# Nanobody design review: peptidyl-prolyl cis-trans isomerase

The target, peptidyl-prolyl cis-trans isomerase: MSELIIEDVTEGSGPEAKSGQQVSVHYTGWLKDNGQKFDSSKDRGQPFSFPLGAGHVIKGWDQGVQGMKVGGTRKLTIPAELGYGTRGAGGVIPPNATLVFEVELLGIN

The starting nanobody, numbered sequentially along the chain: QVQLQESGGGLVQAGGSLRLSCAASGSTDDINTMGWYRQAPGKQREFVAISHGGRTRYAGSVKGRFTISRDNAKNTVYLQMNSLEPEDTAVYYCNVFRGVIEYWGQGTQVTVSA

Modelled complex:
Amino acid sequence: MSELIIEDVTEGSGPEAKSGQQVSVHYTGWLKDNGQKFDSSKDRGQPFSFPLGAGHVIKGWDQGVQGMKVGGTRKLTIPAELGYGTRGAGGVIPPNATLVFEVELLGIN
Amino acid sequence: QVQLQESGGGLVQAGGSLRLSCAASGSTDDINTMGWYRQAPGKQREFVAISHGGRTRYAGSVKGRFTISRDNAKNTVYLQMNSLEPEDTAVYYCNVFRGVIEYWGQGTQVTVSA
Repeated sequence: MSELIIEDVTEGSGPEAKSGQQVSVHYTGWLKDNGQKFDSSKDRGQPFSFPLGAGHVIKGWDQGVQGMKVGGTRKLTIPAELGYGTRGAGGVIPPNATLVFEVELLGIN
Repeated sequence: QVQLQESGGGLVQAGGSLRLSCAASGSTDDINTMGWYRQAPGKQREFVAISHGGRTRYAGSVKGRFTISRDNAKNTVYLQMNSLEPEDTAVYYCNVFRGVIEYWGQGTQVTVSA
């Protein structure tokens, strides 16, 4: 059984994110096995917003962003079961890939 | 949010060709990865082709017969399917990948008769 690994890089001082809230983040994602970056909101110059706990993002995010405080940064190591599973994402994310994200919580609502 | 609209599916004889299109709308100014998947009855959805940062990749079963192309100005991806076989019969889905979320179209049916 693979598990989500959550590491607080910086604890925020603002409100705590909870399921059901609209959150805004900056993030960068890498493949664990080779360190290759596959996505970053900072490369787009625009924060990413989503409804937490609603299945709009991979399961490792819905689980790993909960409890972050605004201003904080977490490192999430996401096993395939909580990411893109055995399917992967068509040549960008391989099958059974473990993903690493750094997620900075910028705001709630 | 991104909305995806596929078109171009239909019924075709074996050996024939079809061209699928998928237009992305909404928040599209940062889409780097678009692709095609398919699902035959009773099977899992499988990868067909992807365009990522100007690079293309194909499933082995379609390599040499299918060509993905992209019009970045229109945020539209195409799948040219040549030398179609009955085994290519499936619902074809457009996909946009943004690292932490995928967007899927509703699918377009491709049926290849013997």

Every structure and outcome here reflects a computer prediction of the interface, not a laboratory measurement.

## CDR3 and the edges of the interface

In step 1, the binder edits Phe97→Tyr and Arg98→Gln shifted predicted binding unfavorably. In CDR3, Phe97 had rested against target Tyr84, Ala89, Val92 and Ile93, while Arg98 only grazed target Tyr27 and Asp39. The variant had no reliable pose. A hydroxyl may have suited that largely nonpolar patch poorly, but the lost charge could also have mattered.

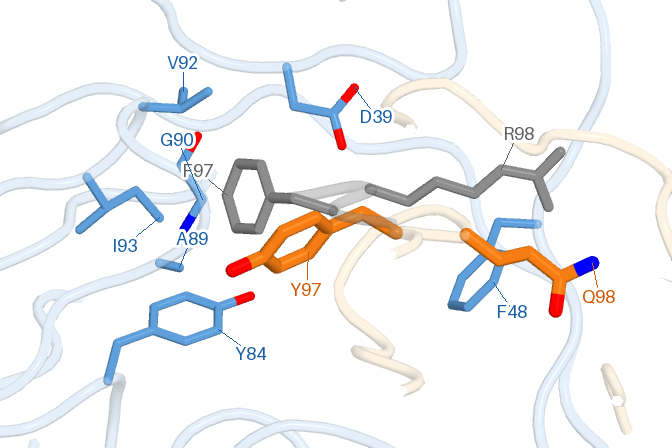
Phe97→Tyr and Arg98→Gln near target Asp39, Tyr84 and Val92, with old side chains gray, new ones orange and target residues blue. Only one of the repeated predictions is pictured each time, with dashes for its possible hydrogen bonds; the description keeps to bonds found in a majority of the models.

Step 2 paired Phe97→Tyr with Glu102→Asp, and computed affinity declined relative to the starting design. Binder Glu102 had leaned on target Tyr84 and formed a salt bridge with target Arg87. The shorter aspartate might not have reached as far, though the uncertain pose left this untested.

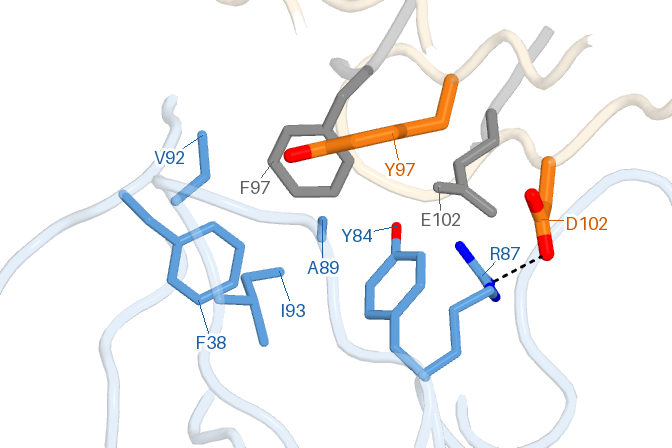
Phe97→Tyr and Glu102→Asp beside target Tyr84, Arg87 and Ala89.

For step 3, Asp29→Glu, the prediction was essentially no change. The longer CDR1 side chain kept its charge and settled against target Gln46, which aspartate had only brushed. The closer contact brought no evident benefit, and the edit was not kept.

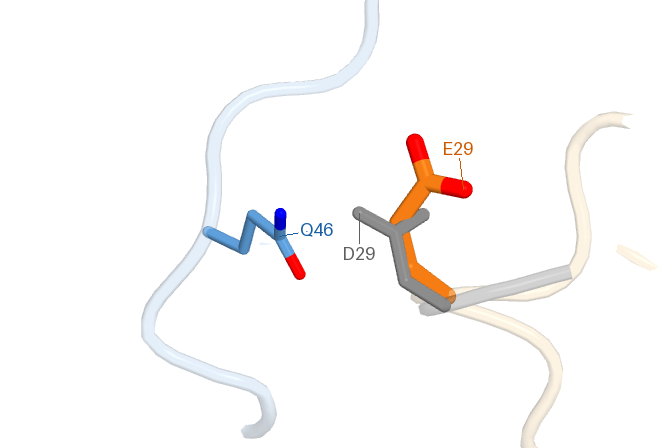
Asp29→Glu beside target Gln46, with the old binder laid onto the new pose.

Step 4 incorporated Ile50→Val and Phe97→Ile, which were expected to reduce affinity. Ile50, in CDR2, had lain against target Gly90. Both edits stayed hydrophobic but removed bulk, and one put a branch next to the backbone at position 97. No dependable pose emerged to separate their effects.

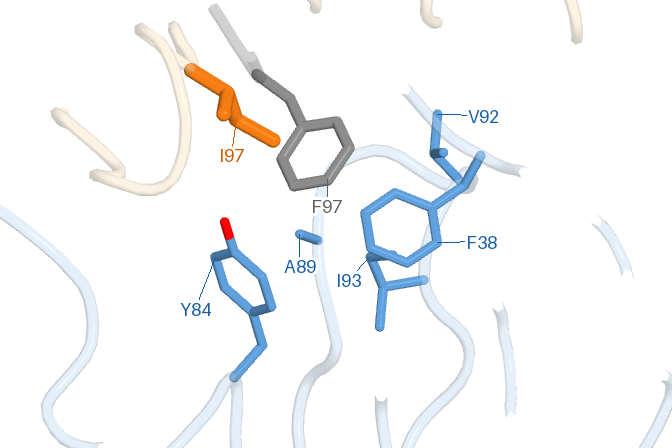
Phe97→Ile among target Phe38, Tyr84, Val92 and Ile93.

In step 5, Phe97→Glu and Gly99→Asn moved modelled binding in an unfavorable direction. The backbone of binder Gly99 had hydrogen-bonded to target Tyr84. The variant could not be placed with confidence; a charge in the nonpolar patch and crowding at the former glycine were both plausible causes.

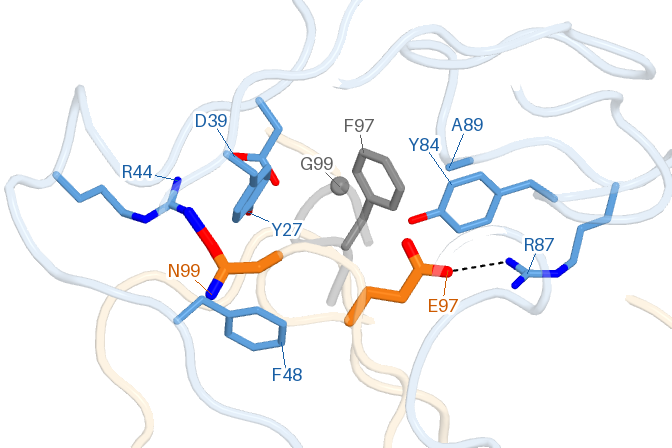
Phe97→Glu and Gly99→Asn near target Tyr27, Phe48 and Tyr84.

The step 6 variant, Arg57→Lys, was on par with the starting design in silico. In CDR2, arginine had hydrogen-bonded to the backbone of target Gly91, whereas lysine hardly reached it. That bond appeared dispensable, but with nothing gained, Arg57 stayed.

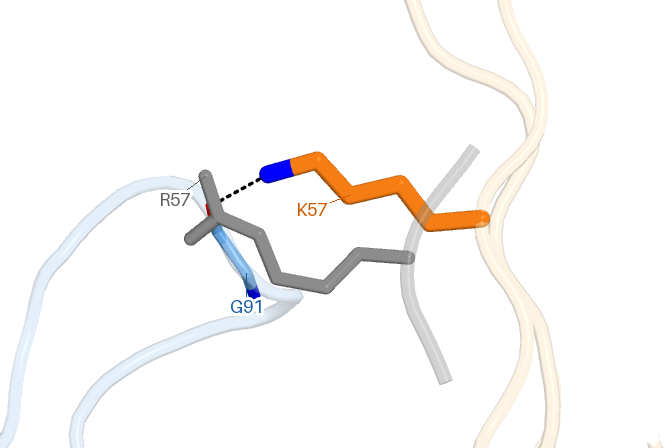
Arg57→Lys next to target Gly91.

Step 7, Phe97→Asp with Val100→Thr, registered as a predicted regression. Binder Val100 had sat in a pocket of target Tyr27, Phe48, Trp61 and Phe101, its backbone bonded to that of target Ile58. Threonine has valine's shape but carries a hydroxyl, and aspartate is charged. Either could have been costly to bury, and no trustworthy pose was found.

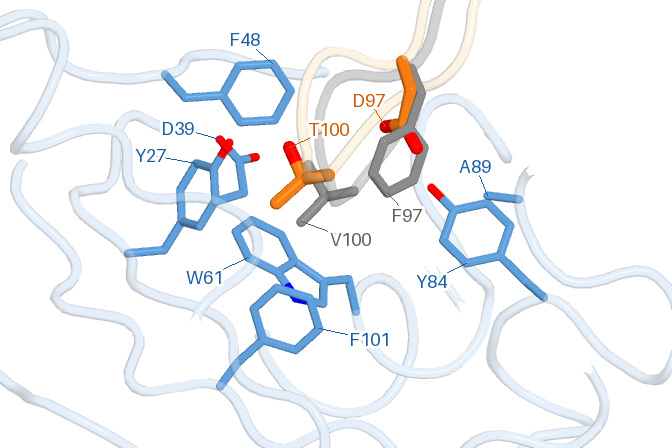
Val100→Thr and Phe97→Asp near target Phe48, Trp61 and Tyr84, with the variant laid onto the earlier design's pose.

## The target's Gly90 loop and Asp39–Arg44 stretch

Step 8 introduced Thr33→Gln and Ile50→Thr, which were predicted to boost affinity. Thr33, in CDR1, had scarcely met target Val92, and Ile50 had offered only packing. Both new side chains hydrogen-bonded to the backbone of target Gly90, and Gln33 also lay against it, although binder Val100 lost touch with target Tyr27. Glycine leaves its backbone accessible, which probably favored polar partners. The pair was carried forward in a new best design so far.

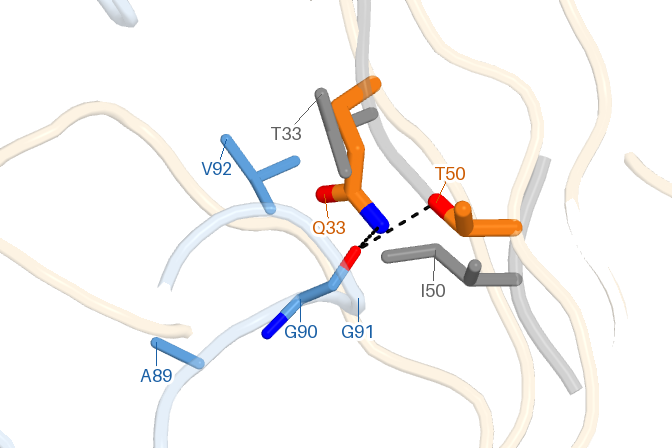
Ile50→Thr and Thr33→Gln along target Ala89, Gly90, Gly91 and Val92.

In step 9, Asp30→Asn and Gly53→Tyr shifted computed binding very favorably. In CDR1, Asp30 had formed a salt bridge with target Arg44; asparagine gave that up but stayed against Arg44 and hydrogen-bonded to the backbone of target Ser41. In CDR2, Gly53 had lacked a steady contact, whereas tyrosine packed against and hydrogen-bonded to target Asp43.

Nearby, binder Asn32 gained a bond to target Asp39, binder His52 gained one to the backbone of target Phe38, and binder Gln33 reached target Val92. Removing a negative charge near the target's aspartates and filling an empty spot may both have helped. Both edits were kept.

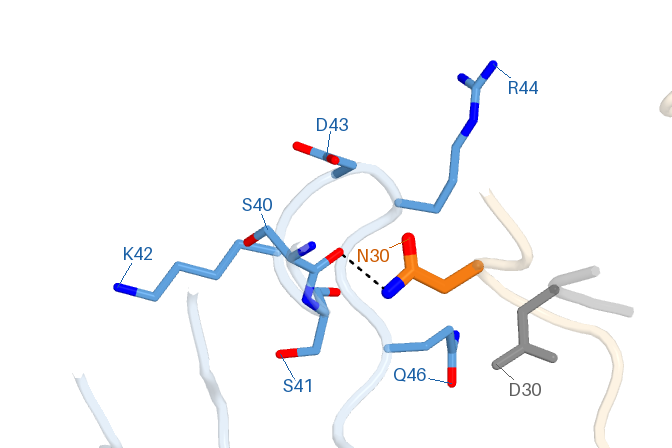
Asp30→Asn beside target Ser41, Asp43 and Arg44.

## The CDR3 pocket and its surroundings

With Asn95→Arg and Glu102→Thr in step 10, modelled affinity fell far below that of the best design so far. Binder Asn95 had just skimmed target Gly90, while Glu102 engaged target Arg87, Ala89 and the Gly90 backbone. Trading an acid for a base near Arg87 may have caused repulsion, but there was no credible pose to check.

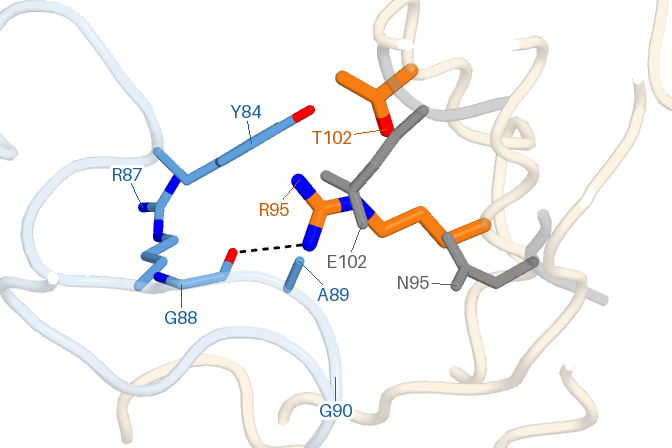
Glu102→Thr and Asn95→Arg near target Arg87, Ala89 and Gly90.

Step 11, Phe97→Lys with Gly99→Ala, came out as a large predicted regression. Lysine kept target Tyr84 and Ala89 but lost the ring's contacts with target Phe38, Gly90, Val92 and Ile93. Alanine touched target Tyr27 and Phe48, without glycine's backbone bonds to target Asp39 and Tyr84. Binder Gln33 also let go of the Gly90 loop. New bonds from binder Asn30 evidently did not compensate.

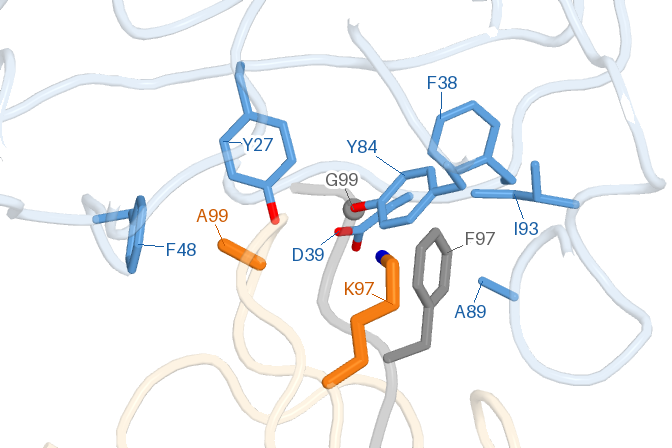
Phe97→Lys and Gly99→Ala among target Tyr27, Asp39, Phe48 and Tyr84.

In step 12, Gln33→Thr and Val100→Leu were expected to reduce affinity sharply. Leucine stayed in the pocket with the same backbone bonds, gaining target Tyr27 but losing packing against target Ile58. Threonine gave up glutamine's bond to target Gly90, and binder Asn32 lost its bond to target Asp39, which binder Tyr53 picked up. The weakened loop contact was a plausible cause, though leucine could not be cleared.

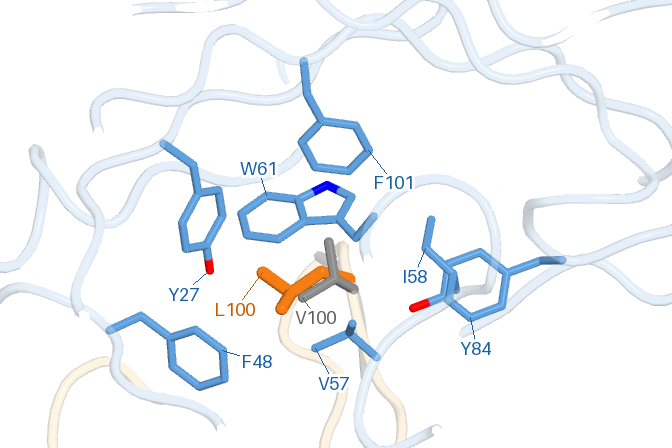
Val100→Leu among target Tyr27, Phe48, Ile58, Trp61 and Phe101.

## CDR1 and its neighbors

Step 13 placed Asp29→Glu in the best design so far and left predicted binding about where it was. Either acid rested on target Gln46, while binder Gln33 slipped off target Val92. Length again seemed unimportant here, and Asp29 stayed.

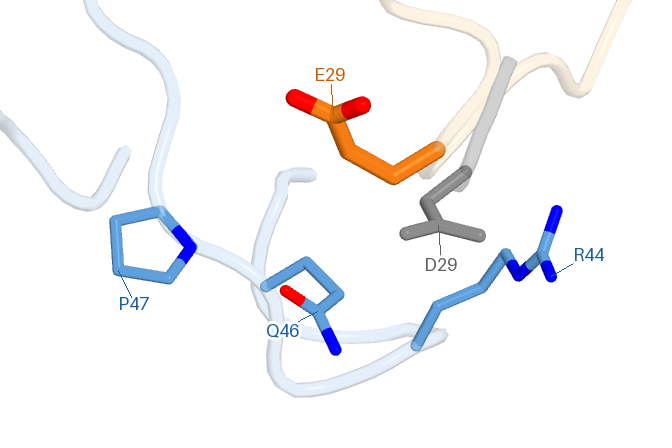
Asp29→Glu near target Arg44, Gln46 and Pro47.

The step 14 variant, Asn30→Lys with Gly99→Arg, declined steeply in computed affinity. Lysine put a positive charge where asparagine had met target Ser41 and Arg44, and arginine added bulk where glycine's backbone had bonded to target Asp39 and Tyr84. With the pose unresolved, repulsion and crowding remained conjectures.

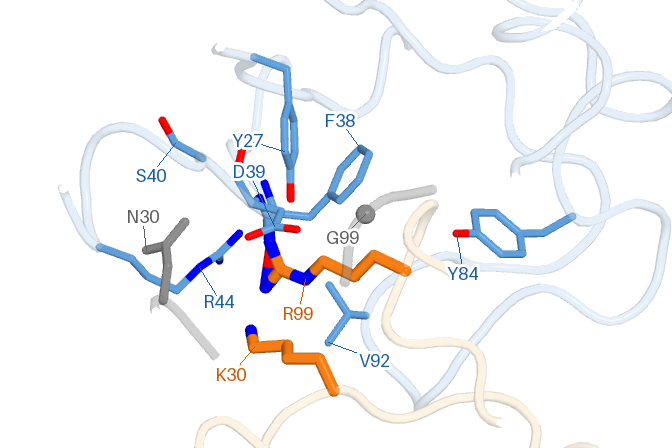
Gly99→Arg and Asn30→Lys near target Asp39, Arg44 and Tyr84.

For step 15, Asp29→Asn with Thr50→Ile, the prediction was a major regression. The first edit removed the charge beside target Gln46, and the second removed the hydroxyl bonded to target Gly90. No convincing pose formed. The result fitted step 8 without isolating Thr50.

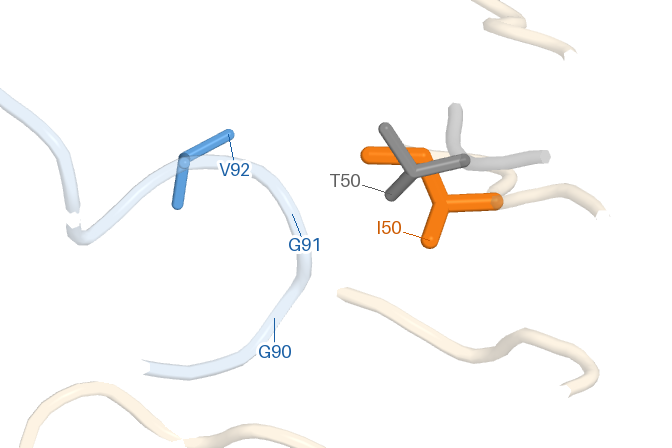
Thr50→Ile beside target Gly90, Gly91 and Val92.

Step 16 incorporated Tyr53→Asp and Gly99→Ile, which were predicted to cut affinity substantially. An acid replaced the ring that had bonded to target Asp43, inviting repulsion, and a branched side chain replaced glycine near the pocket. The pose was too uncertain to assign blame.

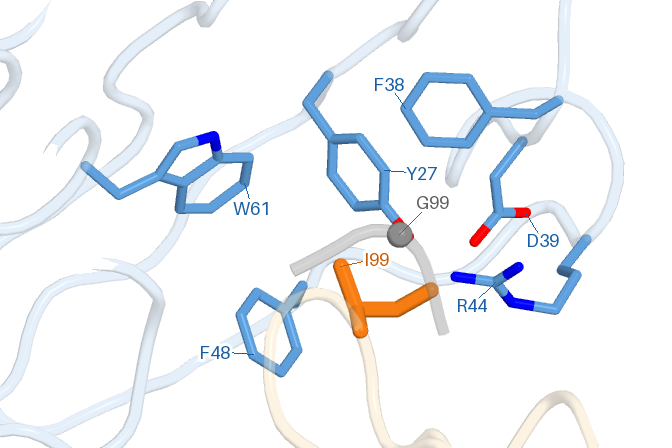
Gly99→Ile among target Tyr27, Phe38, Phe48 and Trp61.

In step 17, Asn32→Tyr alone shifted modelled binding very unfavorably. The CDR1 asparagine had hydrogen-bonded to target Asp39; tyrosine lay against target Arg44 instead. Binder Tyr53 lost its bond to target Asp43, and binder Gln33 and Tyr37 lost packing on the Gly90 loop, although binder Ile101 gained target His56. The ring seemed too large for this polar site.

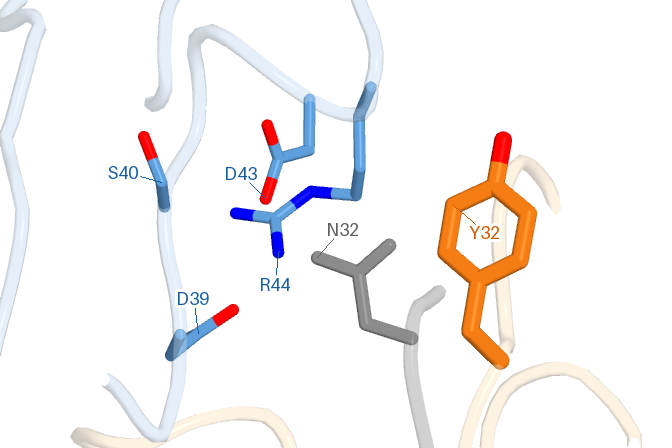
Asn32→Tyr near target Asp39, Asp43 and Arg44.

## The patch around target Ala89

With Phe97→Leu in step 18, affinity improved in silico over the best design so far. Leucine retained only target Ala89 from the ring's broad patch. Binder Asn30 gained bonds to target Arg44 and the Pro47 backbone, and reached target Phe48. Meanwhile, binder Tyr53 lost its bond to target Asp43, Gly99 its bond to target Asp39, and Tyr37 its packing on target Gly90. The smaller side chain may have let the binder reseat, but the contacts did not clearly explain the gain. The edit was kept.

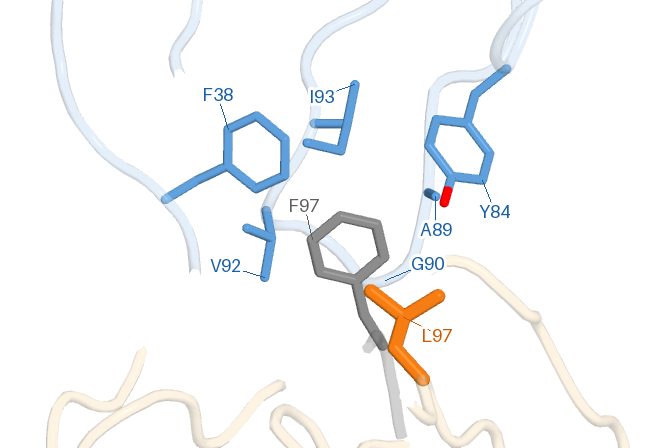
Phe97→Leu among target Phe38, Tyr84, Ala89 and Val92.

## What the target favors

The overall best design carried Asp30→Asn, Thr33→Gln, Ile50→Thr, Gly53→Tyr and Phe97→Leu. It had a confidently modelled interface and far better predicted binding than the start.

Its sequence: QVQLQESGGGLVQAGGSLRLSCAASGSTDNINQMGWYRQAPGKQREFVATSHYGRTRYAGSVKGRFTISRDNAKNTVYLQMNSLEPEDTAVYYCNVLRGVIEYWGQGTQVTVSA

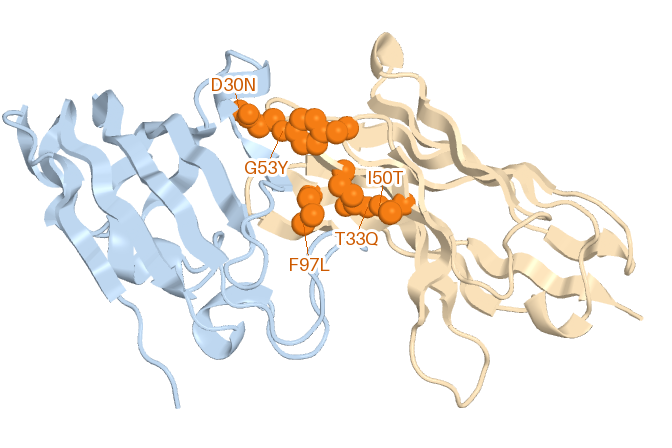
The whole final complex, with the target pale blue, the binder pale orange and side chains that differ from the start as orange spheres.

The predictions favored a hydrophobic CDR3 anchor flanked by hydrogen bonds. Binder Val100 sat against target Val57, Ile58, Trp61 and Phe101, with Ile101 alongside. At binder position 97, leucine was preferred to phenylalanine; other replacements fared worse, but only ever in pairs.

The target's Gly90 loop favored neutral hydrogen-bond donors, supplied by binder Gln33 and Thr50 beside framework Tyr37. Its Asp39–Arg44 stretch favored small amides at binder positions 30 and 32 and tyrosine at 53, which finally bonded to target Asp39, Ser40 and Arg44. Conservative swaps at binder positions 29 and 57 made little difference.

The clearest thing to avoid was a bulky ring at binder position 32. On the weaker evidence of paired edits, the predictions also discouraged replacing binder Gly99, Val100 or Glu102, and putting a charge at 53 or 97.